User: A histidine at the end of a helix sits in the middle of the site I am studying on Protein C10 from Ditrysia. What does a nanobody need to bind there?

Target sequence: MASLQSVTVDQVRLILTEIIEALESPDYAPKLDEAKEAAGNEMLKMMQIVFPMVVQIEMETIKRHGFINSREGIVQFTQLVREMERADTEVARLHSQVRAHYLPPVSISSTVDTSL

Starting nanobody: QVQLVESGGALVQPGGSLRLSCAASGFTFSGYLMRWYRQAPGKEREWVAAIDPALNTTTYEDSVKGRFTISRDDARNTVYLQMNSLKPEDTAVYYCAAQDISSSSGRRLRRESEHWGQGTQVTVSS

The predicted pose of the binder on its target:
Amino acid sequence: MASLQSVTVDQVRLILTEIIEALESPDYAPKLDEAKEAAGNEMLKMMQIVFPMVVQIEMETIKRHGFINSREGIVQFTQLVREMERADTEVARLHSQVRAHYLPPVSISSTVDTSL
Amino acid sequence: QVQLVESGGALVQPGGSLRLSCAASGFTFSGYLMRWYRQAPGKEREWVAAIDPALNTTTYEDSVKGRFTISRDDARNTVYLQMNSLKPEDTAVYYCAAQDISSSSGRRLRRESEHWGQGTQVTVSS
Repeated sequence: MASLQSVTVDQVRLILTEIIEALESPDYAPKLDEAKEAAGNEMLKMMQIVFPMVVQIEMETIKRHGFINSREGIVQFTQLVREMERADTEVARLHSQVRAHYLPPVSISSTVDTSL
Repeated sequence: QVQLVESGGALVQPGGSLRLSCAASGFTFSGYLMRWYRQAPGKEREWVAAIDPALNTTTYEDSVKGRFTISRDDARNTVYLQMNSLKPEDTAVYYCAAQDISSSSGRRLRRESEHWGQGTQVTVSS
């Protein structure tokens, strides 16, 4: 498996920006809104109906950036984002925007860092 | 002064092979994500292949995977698309594009950071 050490924060910011632009595009945003309405406010239905649509856009975008268009590729990209967002607030902000497309608004809660 | 010039487009028979070239001038593309796109008559431009210098990977649109190979020669500042087992549906104008991924200025509009060639026509017909 190739090392991801040469992927820069700027490249990850660019990819996340492209994902957000695709999700919010005139061609796709109405479809996503219809799916959200079909799911209602139920978290399980959001994860069954809306989440796969977001993942498909993510996979298509990262493929154009050299990631393998597969489950392994999206896992690899997501791990990279999670590592970078610890130290880069813009990556964290962009990742939160992507997640907002399939997670309903939730009460703000403090998460105690219990990292191993 | 940044230029990308595609060449090698031709009329070929189904099952044939063709190699496209994309020569870059006015910049060194070693840190750039290089892509091929194509546009068939009456259709939107579609992505075909990418070669990523950071991941050291190549990726392909599903319909060309196994038939097309993207490669690069950094010393010659040139990207290639080797096209084998050509089909009539591969008929299109093929474009080379370069995107800077090594030192983004934080801009969100990718089109402003992409450079495009003028395209080269590939026609697959018996």

Expert: Every effect described here rests on prediction, with structures and outcomes alike computed rather than measured. Numbering is sequential along each chain, not by an antibody scheme.

That histidine is the target's H65. The binder's CDR1, CDR2 and nearby framework meet the stretch around it, while CDR3 lies along a target helix bearing Q11, L14 and E18. Each mutant is compared with the parent sequence, meaning the best design so far.

User: In CDR2, T59 hydrogen-bonds to the backbone of target K63 and rests against K63 and G66. Would ordering T59→V give me a better binder than I have now?

Expert: No, a worse binder is predicted, so T59 stays. The mutant has no reliably modelled position on the target. Valine has threonine's shape but no hydroxyl, which suggests that the hydrogen bond matters.

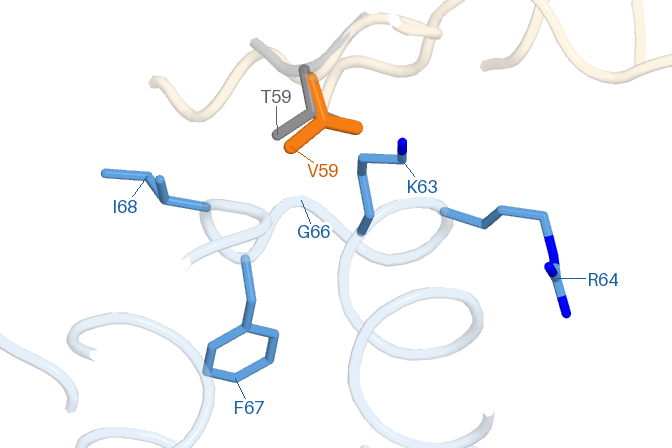
T59→V laid onto the parent's pose, with the old side chain gray, the new one orange and target K63, R64, G66, F67 and I68 blue. The close-ups each come from a single predicted structure, whose polar contacts are dashed; the text follows the consensus of the predictions, so the two can differ.

User: S103 in CDR3 only grazes target D10. With S103→G, does the binder become less sticky toward the target?

Expert: No, it is predicted to become stickier, and this mutant becomes the parent sequence. G103 also just grazes D10, and binder R110 stops packing against target L14. These contacts do not explain the gain, though glycine may let the loop bend more comfortably.

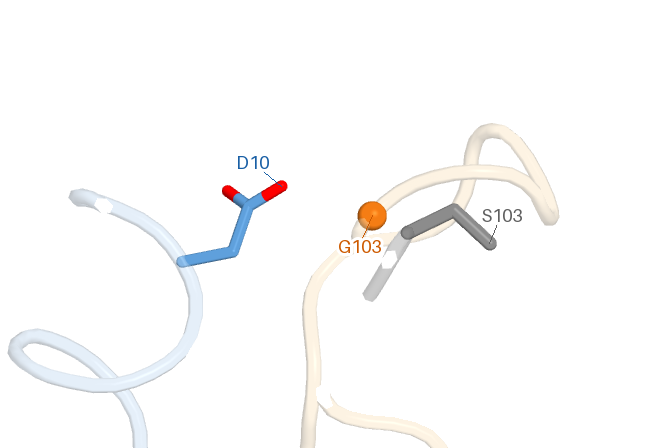
S103→G beside target D10.

User: Q99 in CDR3 lies against target L14. Does Q99→Y hurt binding?

Expert: Yes, it hurts predicted binding, so Q99 is kept. Tyrosine still meets L14, but the binder shifts. Binder R35 gains a salt bridge to target E18, and binder G103 gains a backbone hydrogen bond to target D10, which now also sits near the binder's like-charged D100. Meanwhile, binder L33 leaves target H65, binder W47 leaves target K63, and R35 loses its bond to the backbone of target R64. The bulky ring probably pushes the binder out of its seat.

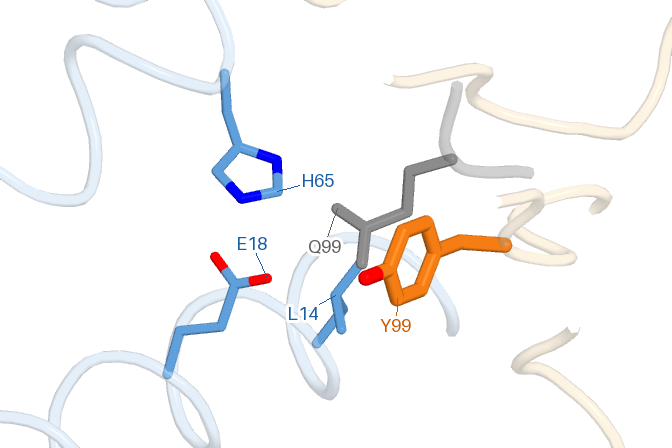
Q99→Y with target L14, E18 and H65.

User: D52 in CDR2 hydrogen-bonds to target Q11 and touches H65. Is D52→N better, worse or the same as the parent sequence for binding?

Expert: Better, by prediction, and it is carried forward with G103. N52 hydrogen-bonds to the backbone of target H65 in place of the old contacts, and the backbone of binder I101 gains a bond to target Q11. Asparagine sheds the charge and can donate a hydrogen bond, which likely suits a spot facing the target's backbone.

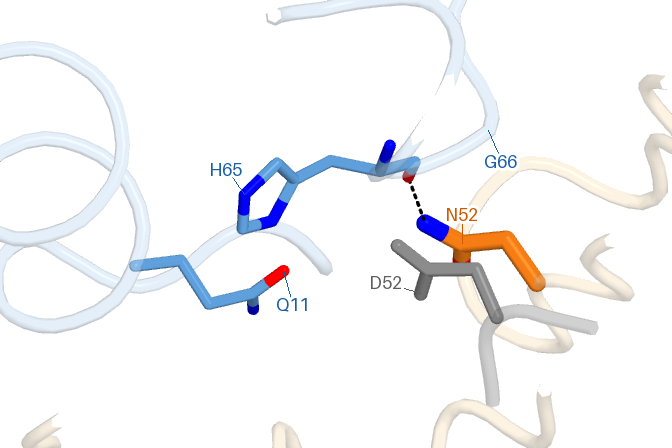
D52→N among target Q11, H65 and G66.

User: T57 in CDR2 hydrogen-bonds to the backbone of target G66. Classify T57→L as affinity-enhancing, affinity-reducing or neutral.

Expert: Affinity-reducing in the prediction, so T57 remains. Leucine reaches target I68 but gives up the bond to G66, and the link from binder I101 to target Q11 also goes. A greasy contact apparently does not make up for the hydroxyl.

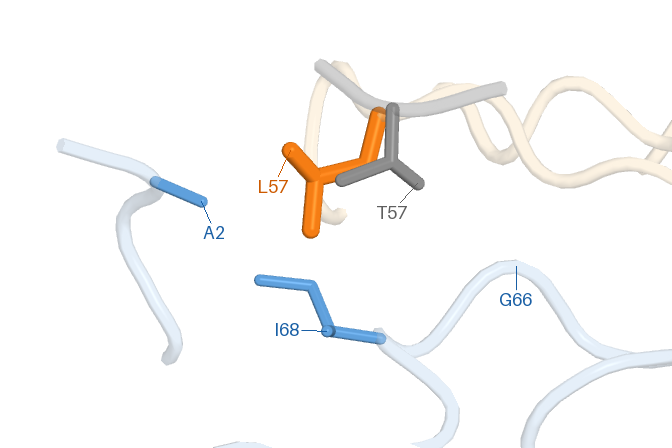
T57→L near target A2, G66 and I68.

User: R35 in CDR1 hydrogen-bonds to target H65 and the backbone of R64, while A54 in CDR2 rests on target S6. Rank R35→V/A54→S against the parent sequence: which binds more strongly?

Expert: The parent sequence is expected to bind more strongly, and neither swap is kept. V35 makes no lasting contact with the target. S54 hydrogen-bonds to target Q11 and, through its backbone, to S6, while binder I101 loses its bond to Q11. Losing arginine's long polar reach is the likelier cause, but the two swaps cannot be judged separately.

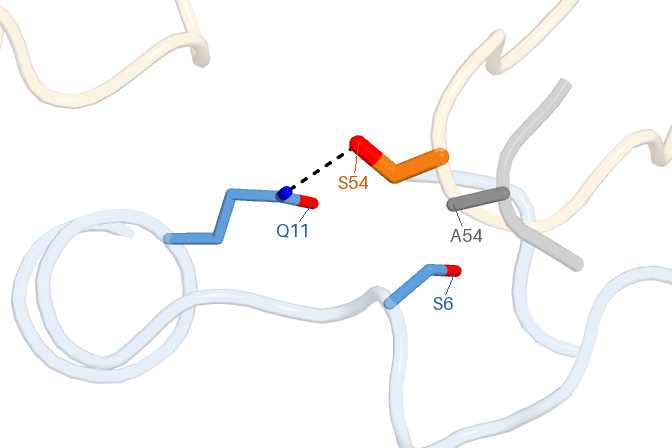
A54→S with target S6 and Q11.

User: L55 in CDR2 nestles against target V7, G66 and F67. Would ordering L55→R give me a better binder?

Expert: No, a far worse binder is predicted, and L55 stays. Arginine finds no stable partner, and the bond from binder I101 to target Q11 disappears. The target's valine and phenylalanine form a hydrophobic patch that probably has little to offer a charged side chain.

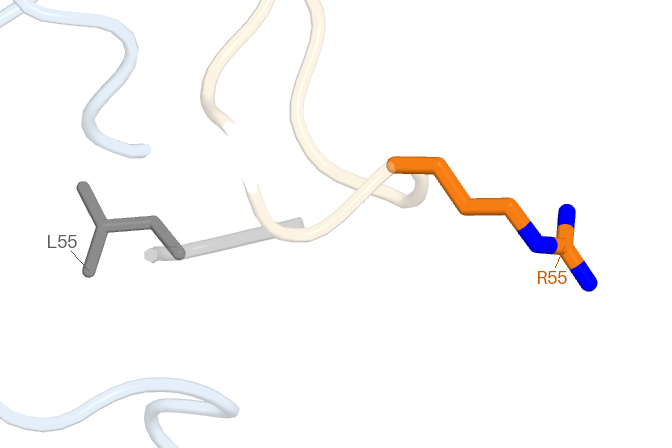
L55→R with the old binder laid onto the new pose and no target residue close enough to draw.

User: A50 in CDR2 just brushes target R64. Does A50→Q make the binder less sticky?

Expert: Yes, far less sticky in the prediction, so the swap is dropped. No dependable arrangement of the complex emerges, leaving the new contacts unknown. Alanine may occupy a space too tight for glutamine.

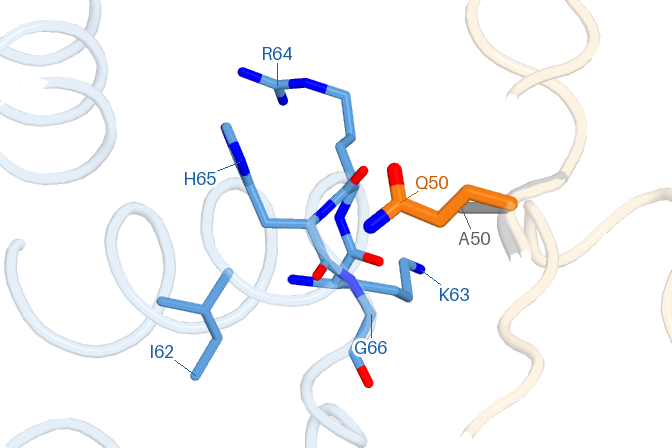
A50→Q laid onto the parent's pose, with target I62, K63, R64, H65 and G66.

User: At that same alanine beside target R64, does A50→D hurt binding?

Expert: Yes, it badly hurts modelled binding, and A50 is retained. Again the binder cannot be placed with confidence. Since both a neutral and a charged replacement fare poorly, size is the likely shared problem, even with a positive target residue nearby to attract aspartate.

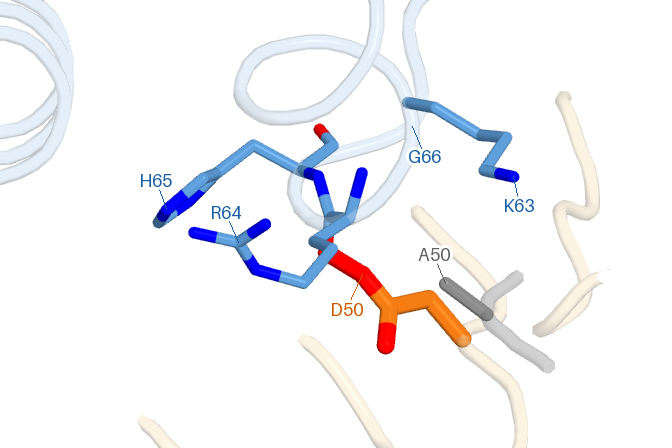
A50→D with target K63, R64, H65 and G66.

User: Binder N52 bonds to the backbone of target H65. Is N52→Q better, worse or the same as the parent sequence?

Expert: About the same in computed binding, so N52 stays. Glutamine keeps that bond and adds contact with target G66, while binder I101 loses its bond to target Q11. A neutral amide seems to serve here at either length.

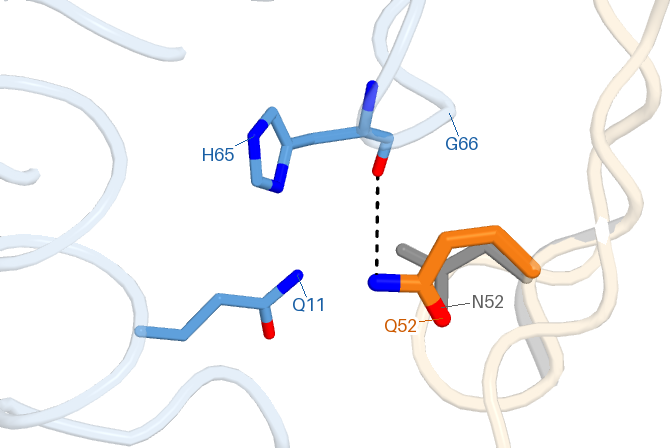
N52→Q among target Q11, H65 and G66.

User: Binder A54 rests on target S6, and R110 in CDR3 now only skims target L14. How would you classify the effect of A54→T/R110→T on affinity?

Expert: Predicted to be affinity-enhancing, and both swaps join the parent sequence. T54 touches target V7 as well as S6, while T110 still only skims L14. Binder T57 and T59 both gain contact with target I68, although binder I101 loses its bond to target Q11. Closer packing along CDR2 is a plausible reason, but neither swap can be credited alone.

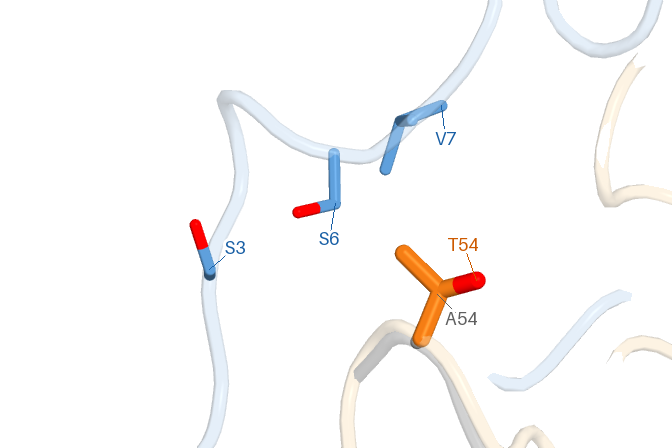
A54→T beside target S3, S6 and V7.

User: Binder L55 now lies against target V7 and F67. Which binds more strongly, L55→I or the parent sequence?

Expert: The parent sequence, according to the prediction, so leucine is kept. Isoleucine holds on to F67 but loses V7. Together with the arginine mutant, this suggests that the patch needs leucine's shape as well as its hydrophobicity.

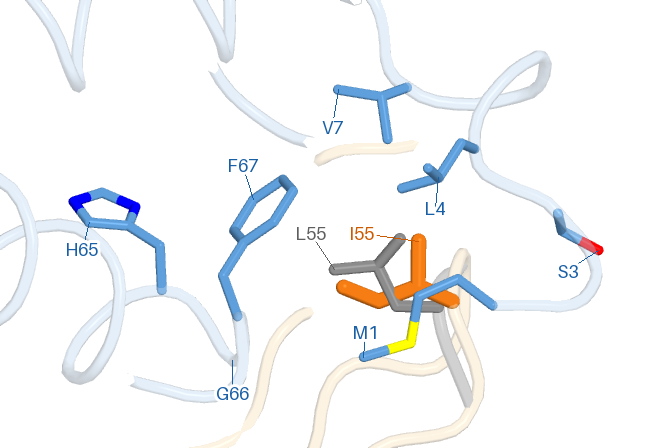
L55→I with target residues including L4, V7, G66 and F67.

User: R107 in CDR3 has only a glancing contact with target D10. Would ordering R107→N give me a better binder?

Expert: No, an equivalent binder is expected, and R107 stays. Asparagine's contact with D10 is just as faint, so the positive charge probably contributes little here.

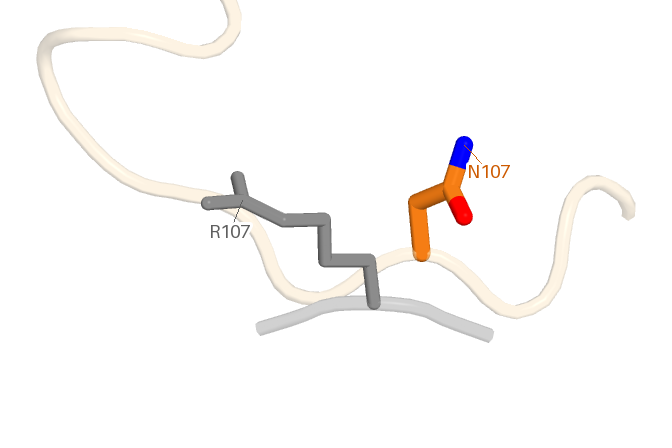
R107→N, with no target residue near enough to draw.

User: L33 in CDR1 leans on target H65. With L33→Y, does the binder become less sticky?

Expert: Yes, it is predicted to be far less sticky, so L33 remains. Tyrosine still meets H65, and binder L55 gains contact with target G66, but binder T57 and T59 both lose target I68. The larger ring may crowd the histidine and disturb how CDR2 sits.

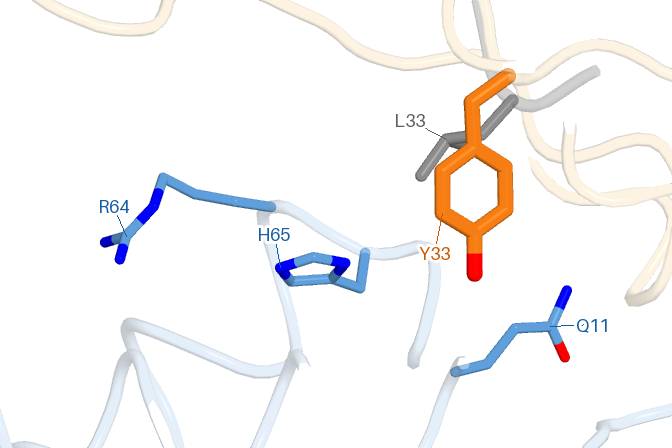
L33→Y with target Q11, R64 and H65.

User: Binder T54 sits against target S6 and V7. Does T54→V hurt binding?

Expert: No, predicted binding is essentially unchanged, and T54 is kept. Valine touches the same residues. Shape seems to count for more than the hydroxyl here, unlike at binder position 59, where the same swap removes a hydrogen-bonding partner for the target's backbone.

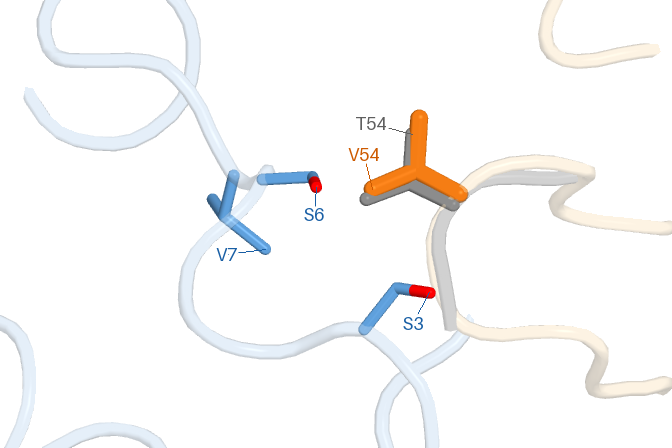
T54→V beside target S3, S6 and V7.

User: N56 in CDR2 scarcely reaches target A2. Is N56→D better, worse or the same as the parent sequence?

Expert: About the same in modelled binding, so N56 stays. Aspartate has no persistent target contact, and its charge is probably tolerated because it lies at the rim of the interface.

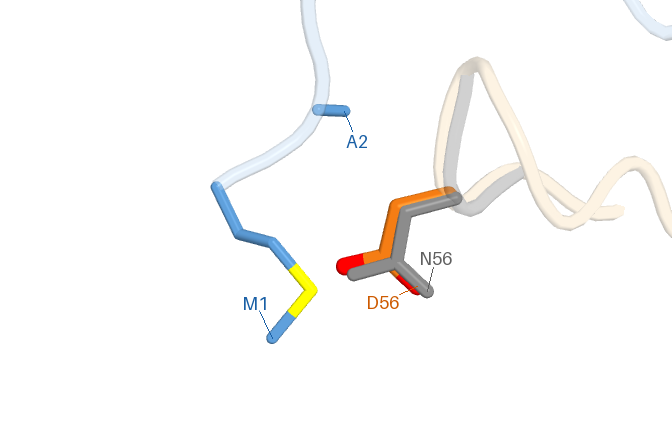
N56→D near target M1 and A2.

User: Which design ranks best overall?

Expert: The one carrying D52→N/A54→T/S103→G/R110→T. It is predicted to bind far better than the starting nanobody, with a confidently modelled interface.

Its sequence: QVQLVESGGALVQPGGSLRLSCAASGFTFSGYLMRWYRQAPGKEREWVAAINPTLNTTTYEDSVKGRFTISRDDARNTVYLQMNSLKPEDTAVYYCAAQDISGSSGRRLTRESEHWGQGTQVTVSS

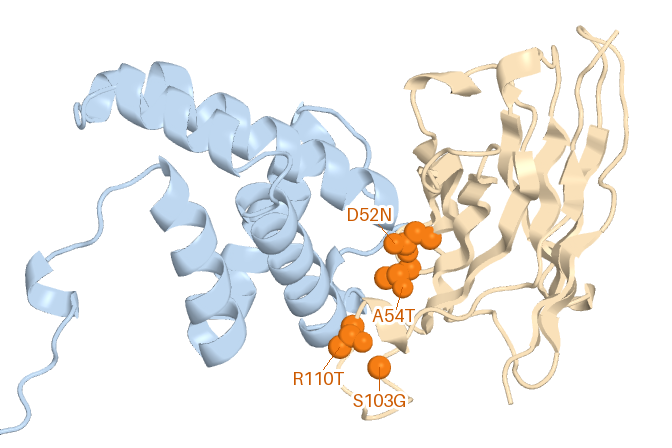
The whole final complex, with the target pale blue, the binder pale orange and the side chains that differ from the start as orange spheres.

User: What does this target want from a binder?

Expert: The predictions favor a close fit around target H65, with hydrogen bonds to the backbone on either side. Binder T59 bonds to the backbone of target K63, binder R35 to that of R64, and binder T57 to that of G66, while a neutral amide at binder position 52 bonds to that of H65 itself.

For packing, they favor leucine at binder position 33 against the histidine, leucine at 55 against target V7 and F67, a small alanine at 50, and threonine or valine at 54. In CDR3, they prefer glycine to serine at 103. The final model also has binder W47 against target K63 and R64, binder I101 and L109 along the helix bearing target Q11, and salt bridges from binder D62 and R111 to target K63 and E21 respectively, though no mutant tests these binder positions.

The predictions argue against tyrosine at binder positions 33 and 99, larger side chains at 50, arginine or isoleucine at 55, and trading the hydroxyls at 57 and 59 for hydrophobic groups.